Side-chain changes in a minibinder against SoxR

The target is SoxR, a redox-sensitive transcriptional activator from Pseudomonadota: MHLKIGEISARTGVSLATLRFYESKGLIHAERDASGHRVFLRSAIRRVSFILIAQQLGFSLRRIQAVLSTLPDHRTPTIQDWAKLSAEFSVDIDRRITDLERMKSALTGCMRCGCLSLEHCTLYNAEDHAAQLGPGPHLE

The starting design is a 66-residue minibinder: SSAVRRFYDREIPRTGQLLLRTFQAVVASGSPRDRARLRRRASRLAHLLIFIFIMGDAVEAAEEAQ

The two are predicted to dock like this:
């Protein structure tokens, strides 16, 4: 079952311009019908809905693309596909929460010391926060 | 069936909004105990959201193979 871009826009509430942008970034895939018009699989409704939620949660489009690239394409998903993707997404959510909690704590400390200078504020030096997590990549 | 497919299509935004509200509640919470509870809820909702997503694709693939 294939849908035209306007049908996806109507069902997801996402503008045509934004949907074309998502396609240009490889987040959704269009095929061509017999007349050469752009059409999408029905699964595009679910993918666009997920992208919208993930962006509201603060994920970059690059990270969202990485998550979606692990989904099976043109095959039936398995329970192993679910287990892998859900574990990765849950870790991403937990990390995002941790980062926001650390930002809130740093801002509270900055206000208590009366420091308004970004040069000396721990919130401005958030990379010191990441470096304290040990070896490995600490930035997303 | 198409009823099952429609259910999964509707549940992604519904579950996603609940996850978003839980996420916002974690940030707003002042109690470490409440934050821990809300983090566990957010994790469960994240797993559920992906389950719904995968099952929607699986149902659609099975129906198109008919």
């Amino acid at each position: 079952m294939h849908l035209k871009i306007g049908e996806i826009s109507a069902r997801t509430g996402v503008s045509l311009a934004t949907l074309r942008f998502y396609e240009s970034k490889g987040l959704i895939h269009a095929e061509r019908d017999a007349s050469g018009h752009r059409v999408f699989l029905r699964s595009a409704i679910r993918r666009v809905s997920f992208i919208l939620i993930a962006q509201q949660l603060g994920f970059s489009l690059r990270r969202i693309q990485a998550v979606l690239s692990t989904l099976p394409d043109h095959r039936t998903p398995t329970i192993q596909d679910w287990a892998k993707l859900s574990a990765e997404f849950s870790v991403d959510i937990d990390r995002r929460i941790t980062d926001l909690e650390r930002m809130k704590s740093a801002l509270t400390g900055c206000m208590r010391c009366g420091c308004l200078s970004l040069e000396h504020c721990t919130l401005y030096n958030a990379e010191d926060h990441a470096a304290q997590l040990g070896p490995g990549p600490h930035l997303e | 069936s198409s009823a099952v497919r429609r259910f999964y299509d509707r549940e992604i935004p519904r579950t996603g909004q609940l996850l978003l509200r839980t996420f916002q509640a974690v940030v707003a919470s002042g109690s470490p105990r409440d934050r821990a509870r809300l983090r566990r809820r957010a994790s469960r909702l994240a797993h559920l959201l992906i389950f719904i997503f995968i099952m929607g694709d699986a149902v659609e693939a099975a129906e198109e193979a008919q």

The site is mostly helical. It runs from a basic patch (SoxR Arg42, Arg46 and Arg47) across a hydrophobic surface (Phe50, Leu57, Trp82, Phe89 and Ile97) to the acidic Asp94 and Glu101. The binder lays two helices against it. All structures and outcomes here are computer predictions, with binding judged by a model's score for the interface. Each mutant is made from the running best and compared with it.

Ile50Met, in the binder's second helix, leaves predicted binding essentially unchanged. Methionine still touches SoxR Phe50, Ser86 and Phe89 but gives up Trp82 and Leu85. Binder Ile54 picks up Leu85, which may compensate. Isoleucine stays.

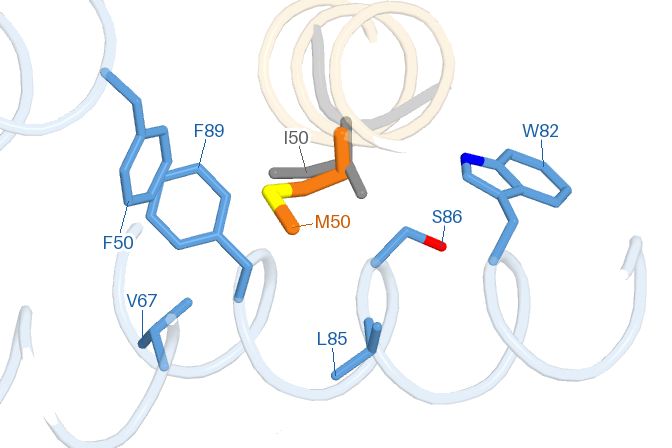
Ile50Met beside SoxR Phe50, Trp82, Leu85 and Phe89, with the old side chain gray, the new one orange and target residues blue. Dashes in these pictures mark polar contacts in a single prediction; the text follows the consensus of the predictions, so the two can differ.

Ala46Ile reduces predicted binding. The alanine, also in the second helix, sits against SoxR Phe89 and Ser90. A branched side chain may be too bulky there, though the mutant cannot be placed reliably enough to tell.

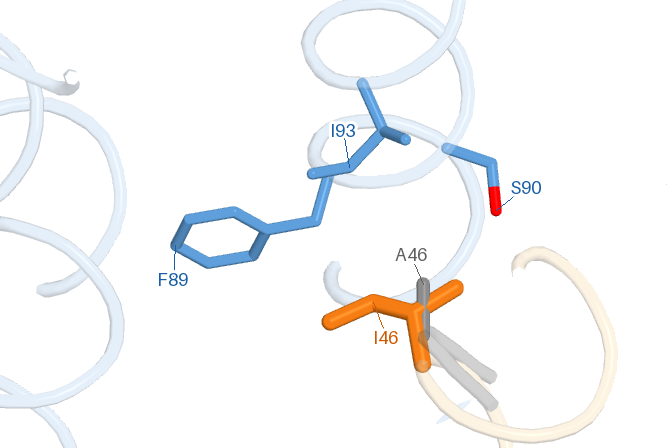
Ala46Ile with SoxR Phe89, Ser90 and Ile93.

Asp9Leu, in the first helix, is inferior by the score. Aspartate forms salt bridges with SoxR Arg42 and Arg46, which uncharged leucine cannot make. That is a likely cause, but the mutant's modelled position is uncertain.

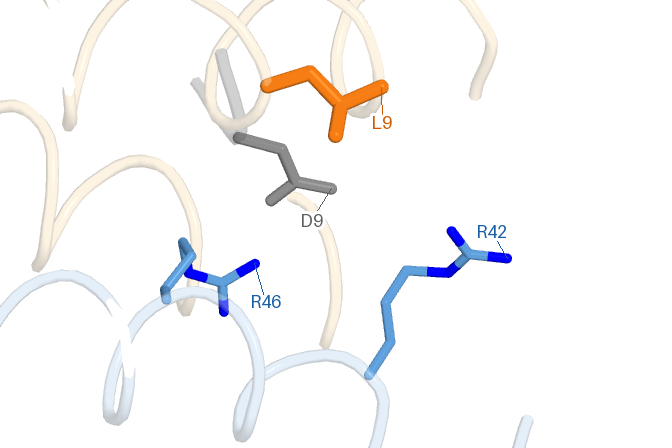
Asp9Leu with SoxR Arg42 and Arg46.

With Ser2Glu, predicted binding is improved. Serine, near the start of the first helix, has no steady partner, whereas the longer, negatively charged glutamate forms a salt bridge with SoxR Arg42. This mutant becomes the running best.

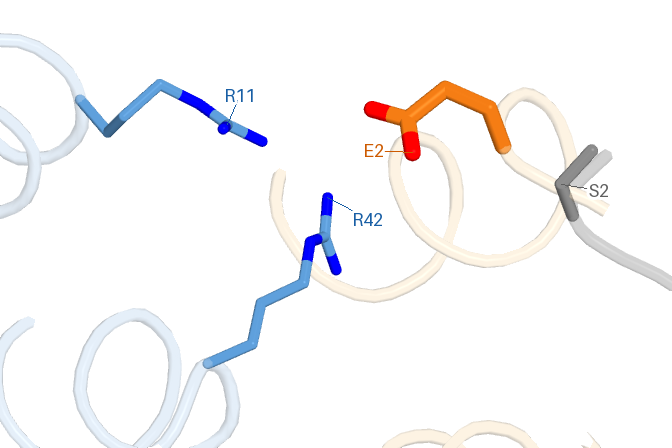
Ser2Glu near SoxR Arg11 and Arg42.

His47Arg, in the second helix, has a neutral predicted effect and is not kept. Arginine preserves the backbone hydrogen bond to SoxR Trp82 and the contact with Ser86, but no longer rests against the tryptophan. Binder Leu19 and Ala46 also lose touch with SoxR Phe89 and Ser90 respectively, apparently at little cost.

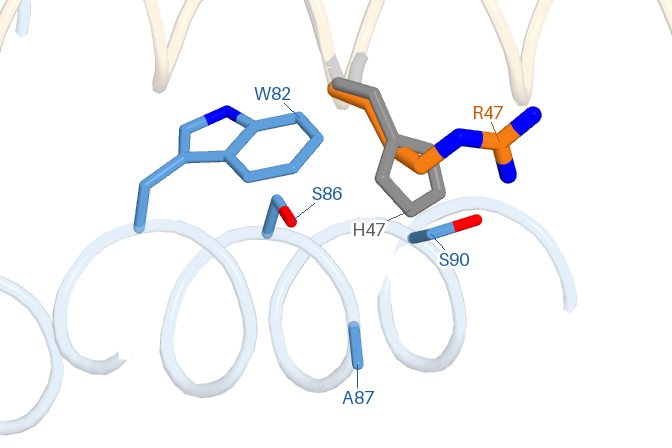
His47Arg with SoxR Trp82, Ser86 and Ser90.

For His47Val, the predicted effect is negative. Valine keeps histidine's contacts, so these don't explain the drop. The losses at binder Leu19 and Ala46 recur, and binder Ser43 also loses its hydrogen bond to SoxR Ser90, which may be what separates valine from arginine. Valine is also a poorer helix former.

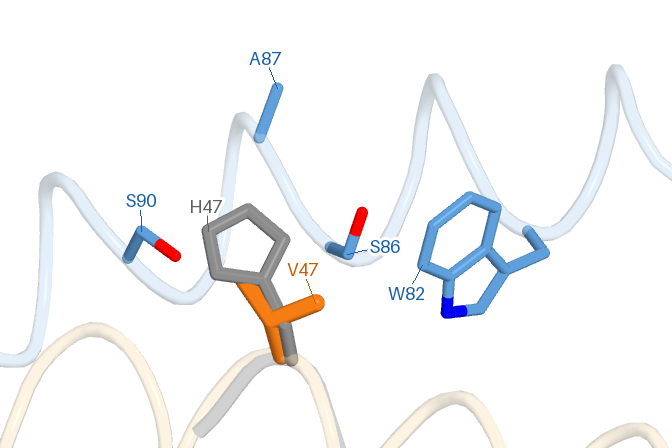
His47Val with SoxR Trp82, Ser86 and Ser90.

Leu20Ile is superior by the score and is carried forward. In the running best, this first-helix leucine touches only SoxR Gln56. Isoleucine adds Ile53 and Leu57, and binder Leu49 also meets Ile53. The two side chains are the same size, so the gain probably comes from a shape better matched to these hydrophobic neighbours.

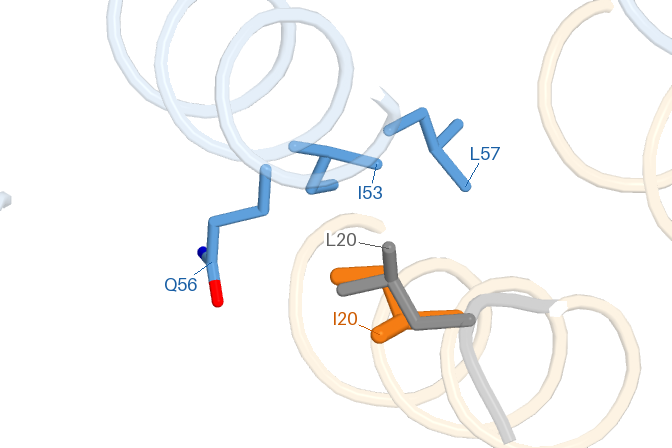
Leu20Ile beside SoxR Ile53, Gln56 and Leu57.

Phe23Val, a turn further along, improves predicted binding and joins the running best. Valine holds on to SoxR Leu57 and Ile97 but drops the ring's contacts with Arg96 and Leu100. Other contacts go too, including a backbone hydrogen bond from binder Ser29 to SoxR Lys104. These losses don't account for the gain; perhaps a smaller side chain simply fits more easily.

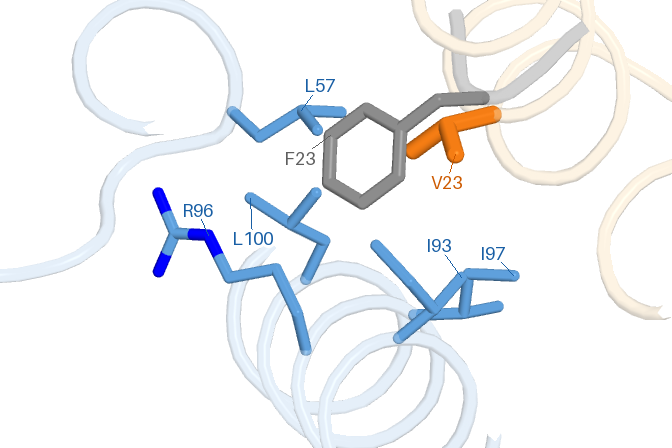
Phe23Val among SoxR Leu57, Arg96, Ile97 and Leu100.

Asp9Tyr/Ala28Gly greatly reduces predicted binding. Tyrosine keeps the aspartate's contact with SoxR Ile45 but loses the salt bridges to Arg42 and Arg46. A bridge that binder Glu2 makes to SoxR Arg11 in the running best also breaks. Binder position 28 only grazes SoxR Lys104 either way. Given Asp9Leu, the missing charge is a plausible cause, but glycine could also loosen the helix, and the two effects cannot be separated.

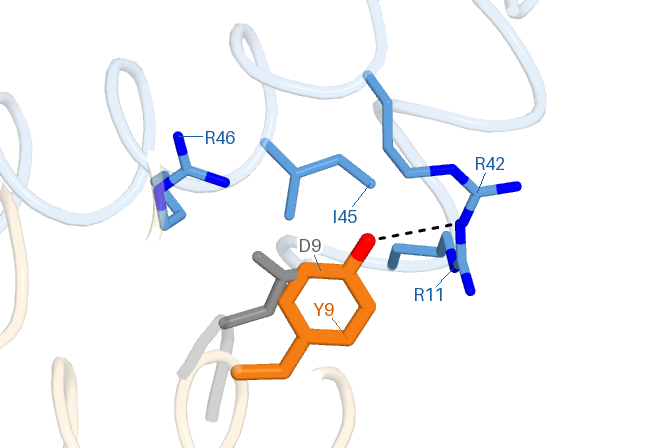
Asp9Tyr with SoxR Arg11, Arg42, Ile45 and Arg46.

The predicted effect of Arg5Leu/Ile54Met is positive. Leucine still lies against SoxR Arg42, without placing a like charge beside it. In the second helix, methionine keeps isoleucine's contacts with SoxR Pro77 and Trp82 and extends to Leu71, Asp81 and Leu85. Binder Gly56 and Glu60 gain hydrogen bonds to SoxR Arg46 and Ser43 respectively. Less repulsion, fuller packing or both could be responsible, and both changes are kept.

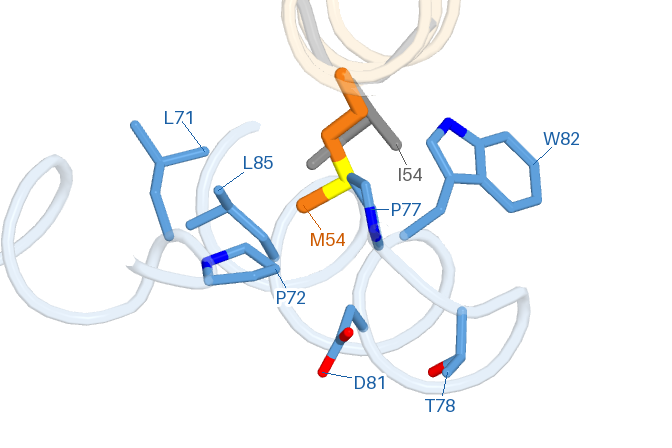
Ile54Met among SoxR Leu71, Pro77, Asp81, Trp82 and Leu85.

Ala61Gln leaves predicted binding about the same, so alanine stays. Late in the second helix, alanine only brushes SoxR Thr76, while glutamine hydrogen-bonds to the backbone of Arg75 and Thr76. Such bonds may do little more than replace those made with water.

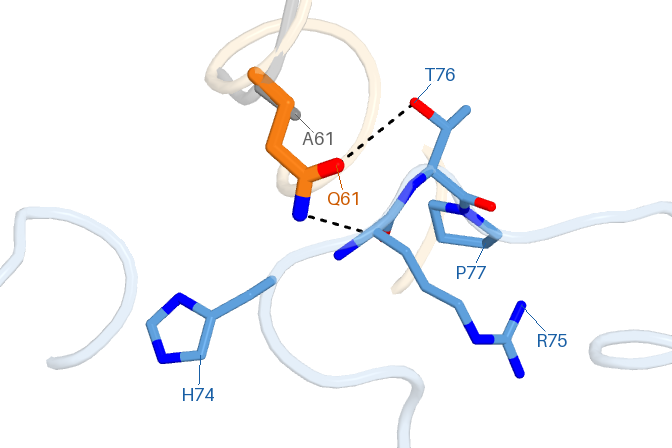
Ala61Gln near SoxR Arg75, Thr76 and Pro77.

Ala46Glu is far inferior by the score. Glutamate reaches SoxR Ile93 as well as Phe89 and Ser90, putting a charge in largely hydrophobic surroundings. Hydrogen bonds from binder Arg39 to the SoxR Asp94 backbone and from binder Ser43 to SoxR Ser90 disappear. Together with Ala46Ile, this suggests there is little room here.

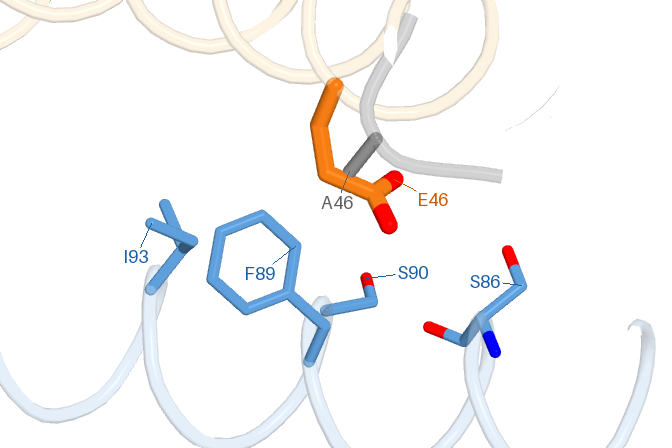
Ala46Glu with SoxR Ser86, Phe89, Ser90 and Ile93.

Val26Thr, in the first helix, is level by the score and is not adopted. Threonine has nearly the shape of valine and leans on SoxR Ile97 as valine does, so its hydroxyl seems to be tolerated.

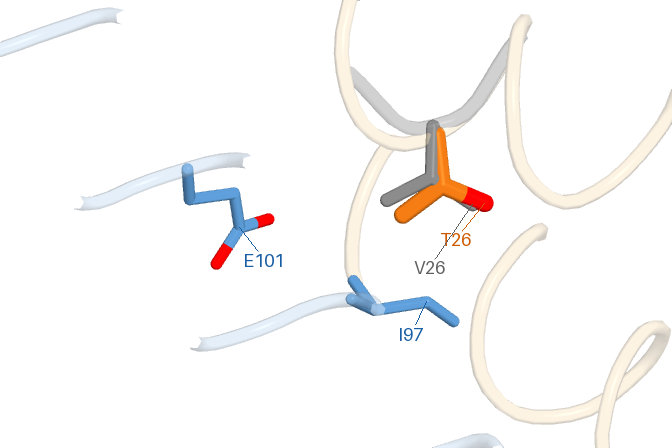
Val26Thr beside SoxR Ile97 and Glu101.

Glu60Tyr has a strongly negative predicted effect. This second-helix glutamate forms a salt bridge with SoxR Arg46 and hydrogen-bonds to the backbone of Arg42 and Ser43, whereas tyrosine merely rests on Arg42. Binder Asp9 and Gly56 also lose their links to SoxR Arg46, and binder Glu2 its bridge to Arg11. The glutamate appears to support a wider polar network.

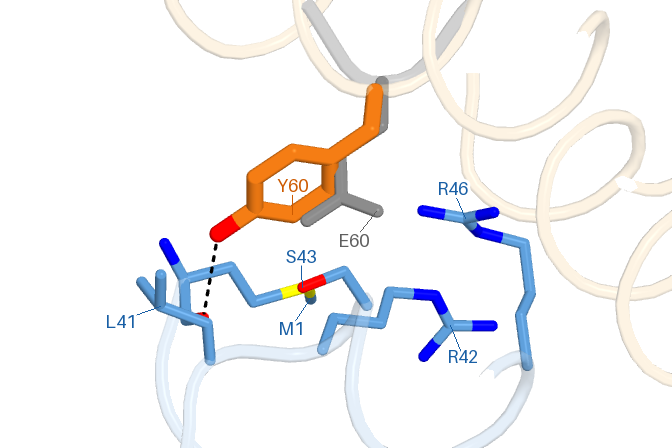
Glu60Tyr with SoxR Arg42, Ser43 and Arg46.

With Val23Ile, predicted binding is effectively unchanged, and valine remains. Isoleucine keeps SoxR Ile97 and trades Leu57 for Ile93, while binder Gln17 gains a hydrogen bond to SoxR Gln56. Either branched aliphatic residue seems to suit this spot.

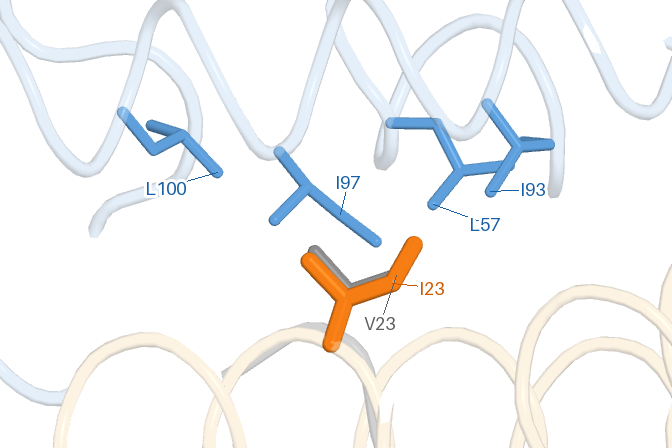
Val23Ile among SoxR Leu57, Ile93, Ile97 and Leu100.

Leu19Phe, in the first helix, reduces predicted binding. The ring meets the same SoxR residues as leucine: Leu57, Phe89 and Ile93. Binder Leu49, however, shifts from SoxR Phe89 to Ile53, and binder Ala46 loses SoxR Ser90, so the added bulk may disturb the neighbouring helix.

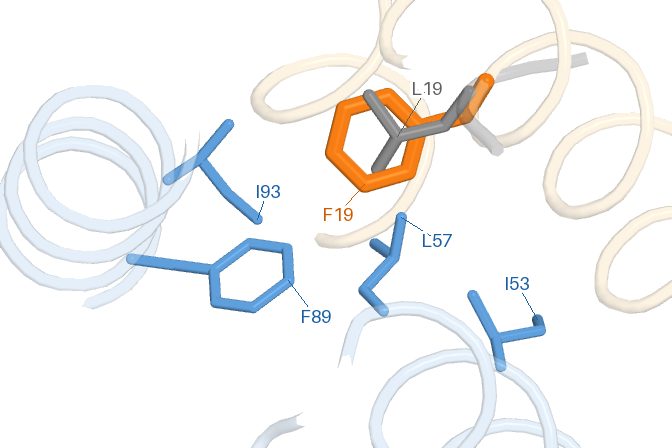
Leu19Phe among SoxR Ile53, Leu57, Phe89 and Ile93.

The best design overall, far superior to the start by the score, carries Ser2Glu/Arg5Leu/Leu20Ile/Phe23Val/Ile54Met: SEAVLRFYDREIPRTGQLLIRTVQAVVASGSPRDRARLRRRASRLAHLLIFIFMMGDAVEAAEEAQ

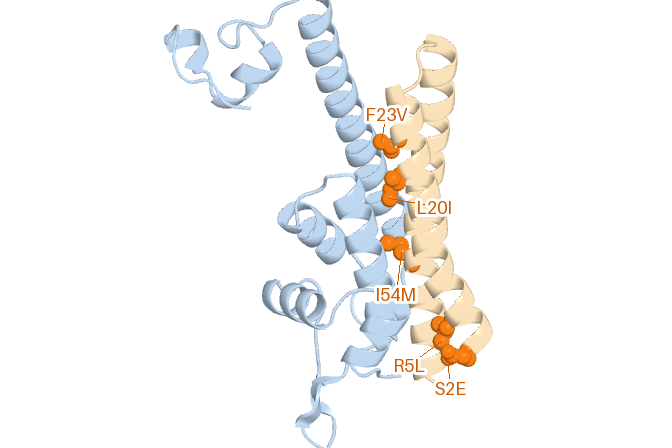
The final complex, with SoxR pale blue, the binder pale orange and side chains that differ from the start as orange spheres.

The predictions favor a binder that meets SoxR's Arg11, Arg42 and Arg46 with acidic side chains at positions 2, 9 and 60. On the hydrophobic surface they favor aliphatic residues of moderate size: leucine at binder position 19, isoleucine at 20, and valine or isoleucine at 23, along with a small alanine at 46. Binder Leu5 and Met54 are favored as a pair. There is some freedom at 26 (valine or threonine), 47 (histidine or arginine) and 50 (isoleucine or methionine). Binder Arg39 and Asp57 supply further modelled salt bridges and Phe53 packs broadly, though none of these is varied here.

The predictions argue against replacing the acids at 9 and 60 with hydrophobic or aromatic residues, enlarging position 46, placing phenylalanine at 19 or 23, and putting valine at 47.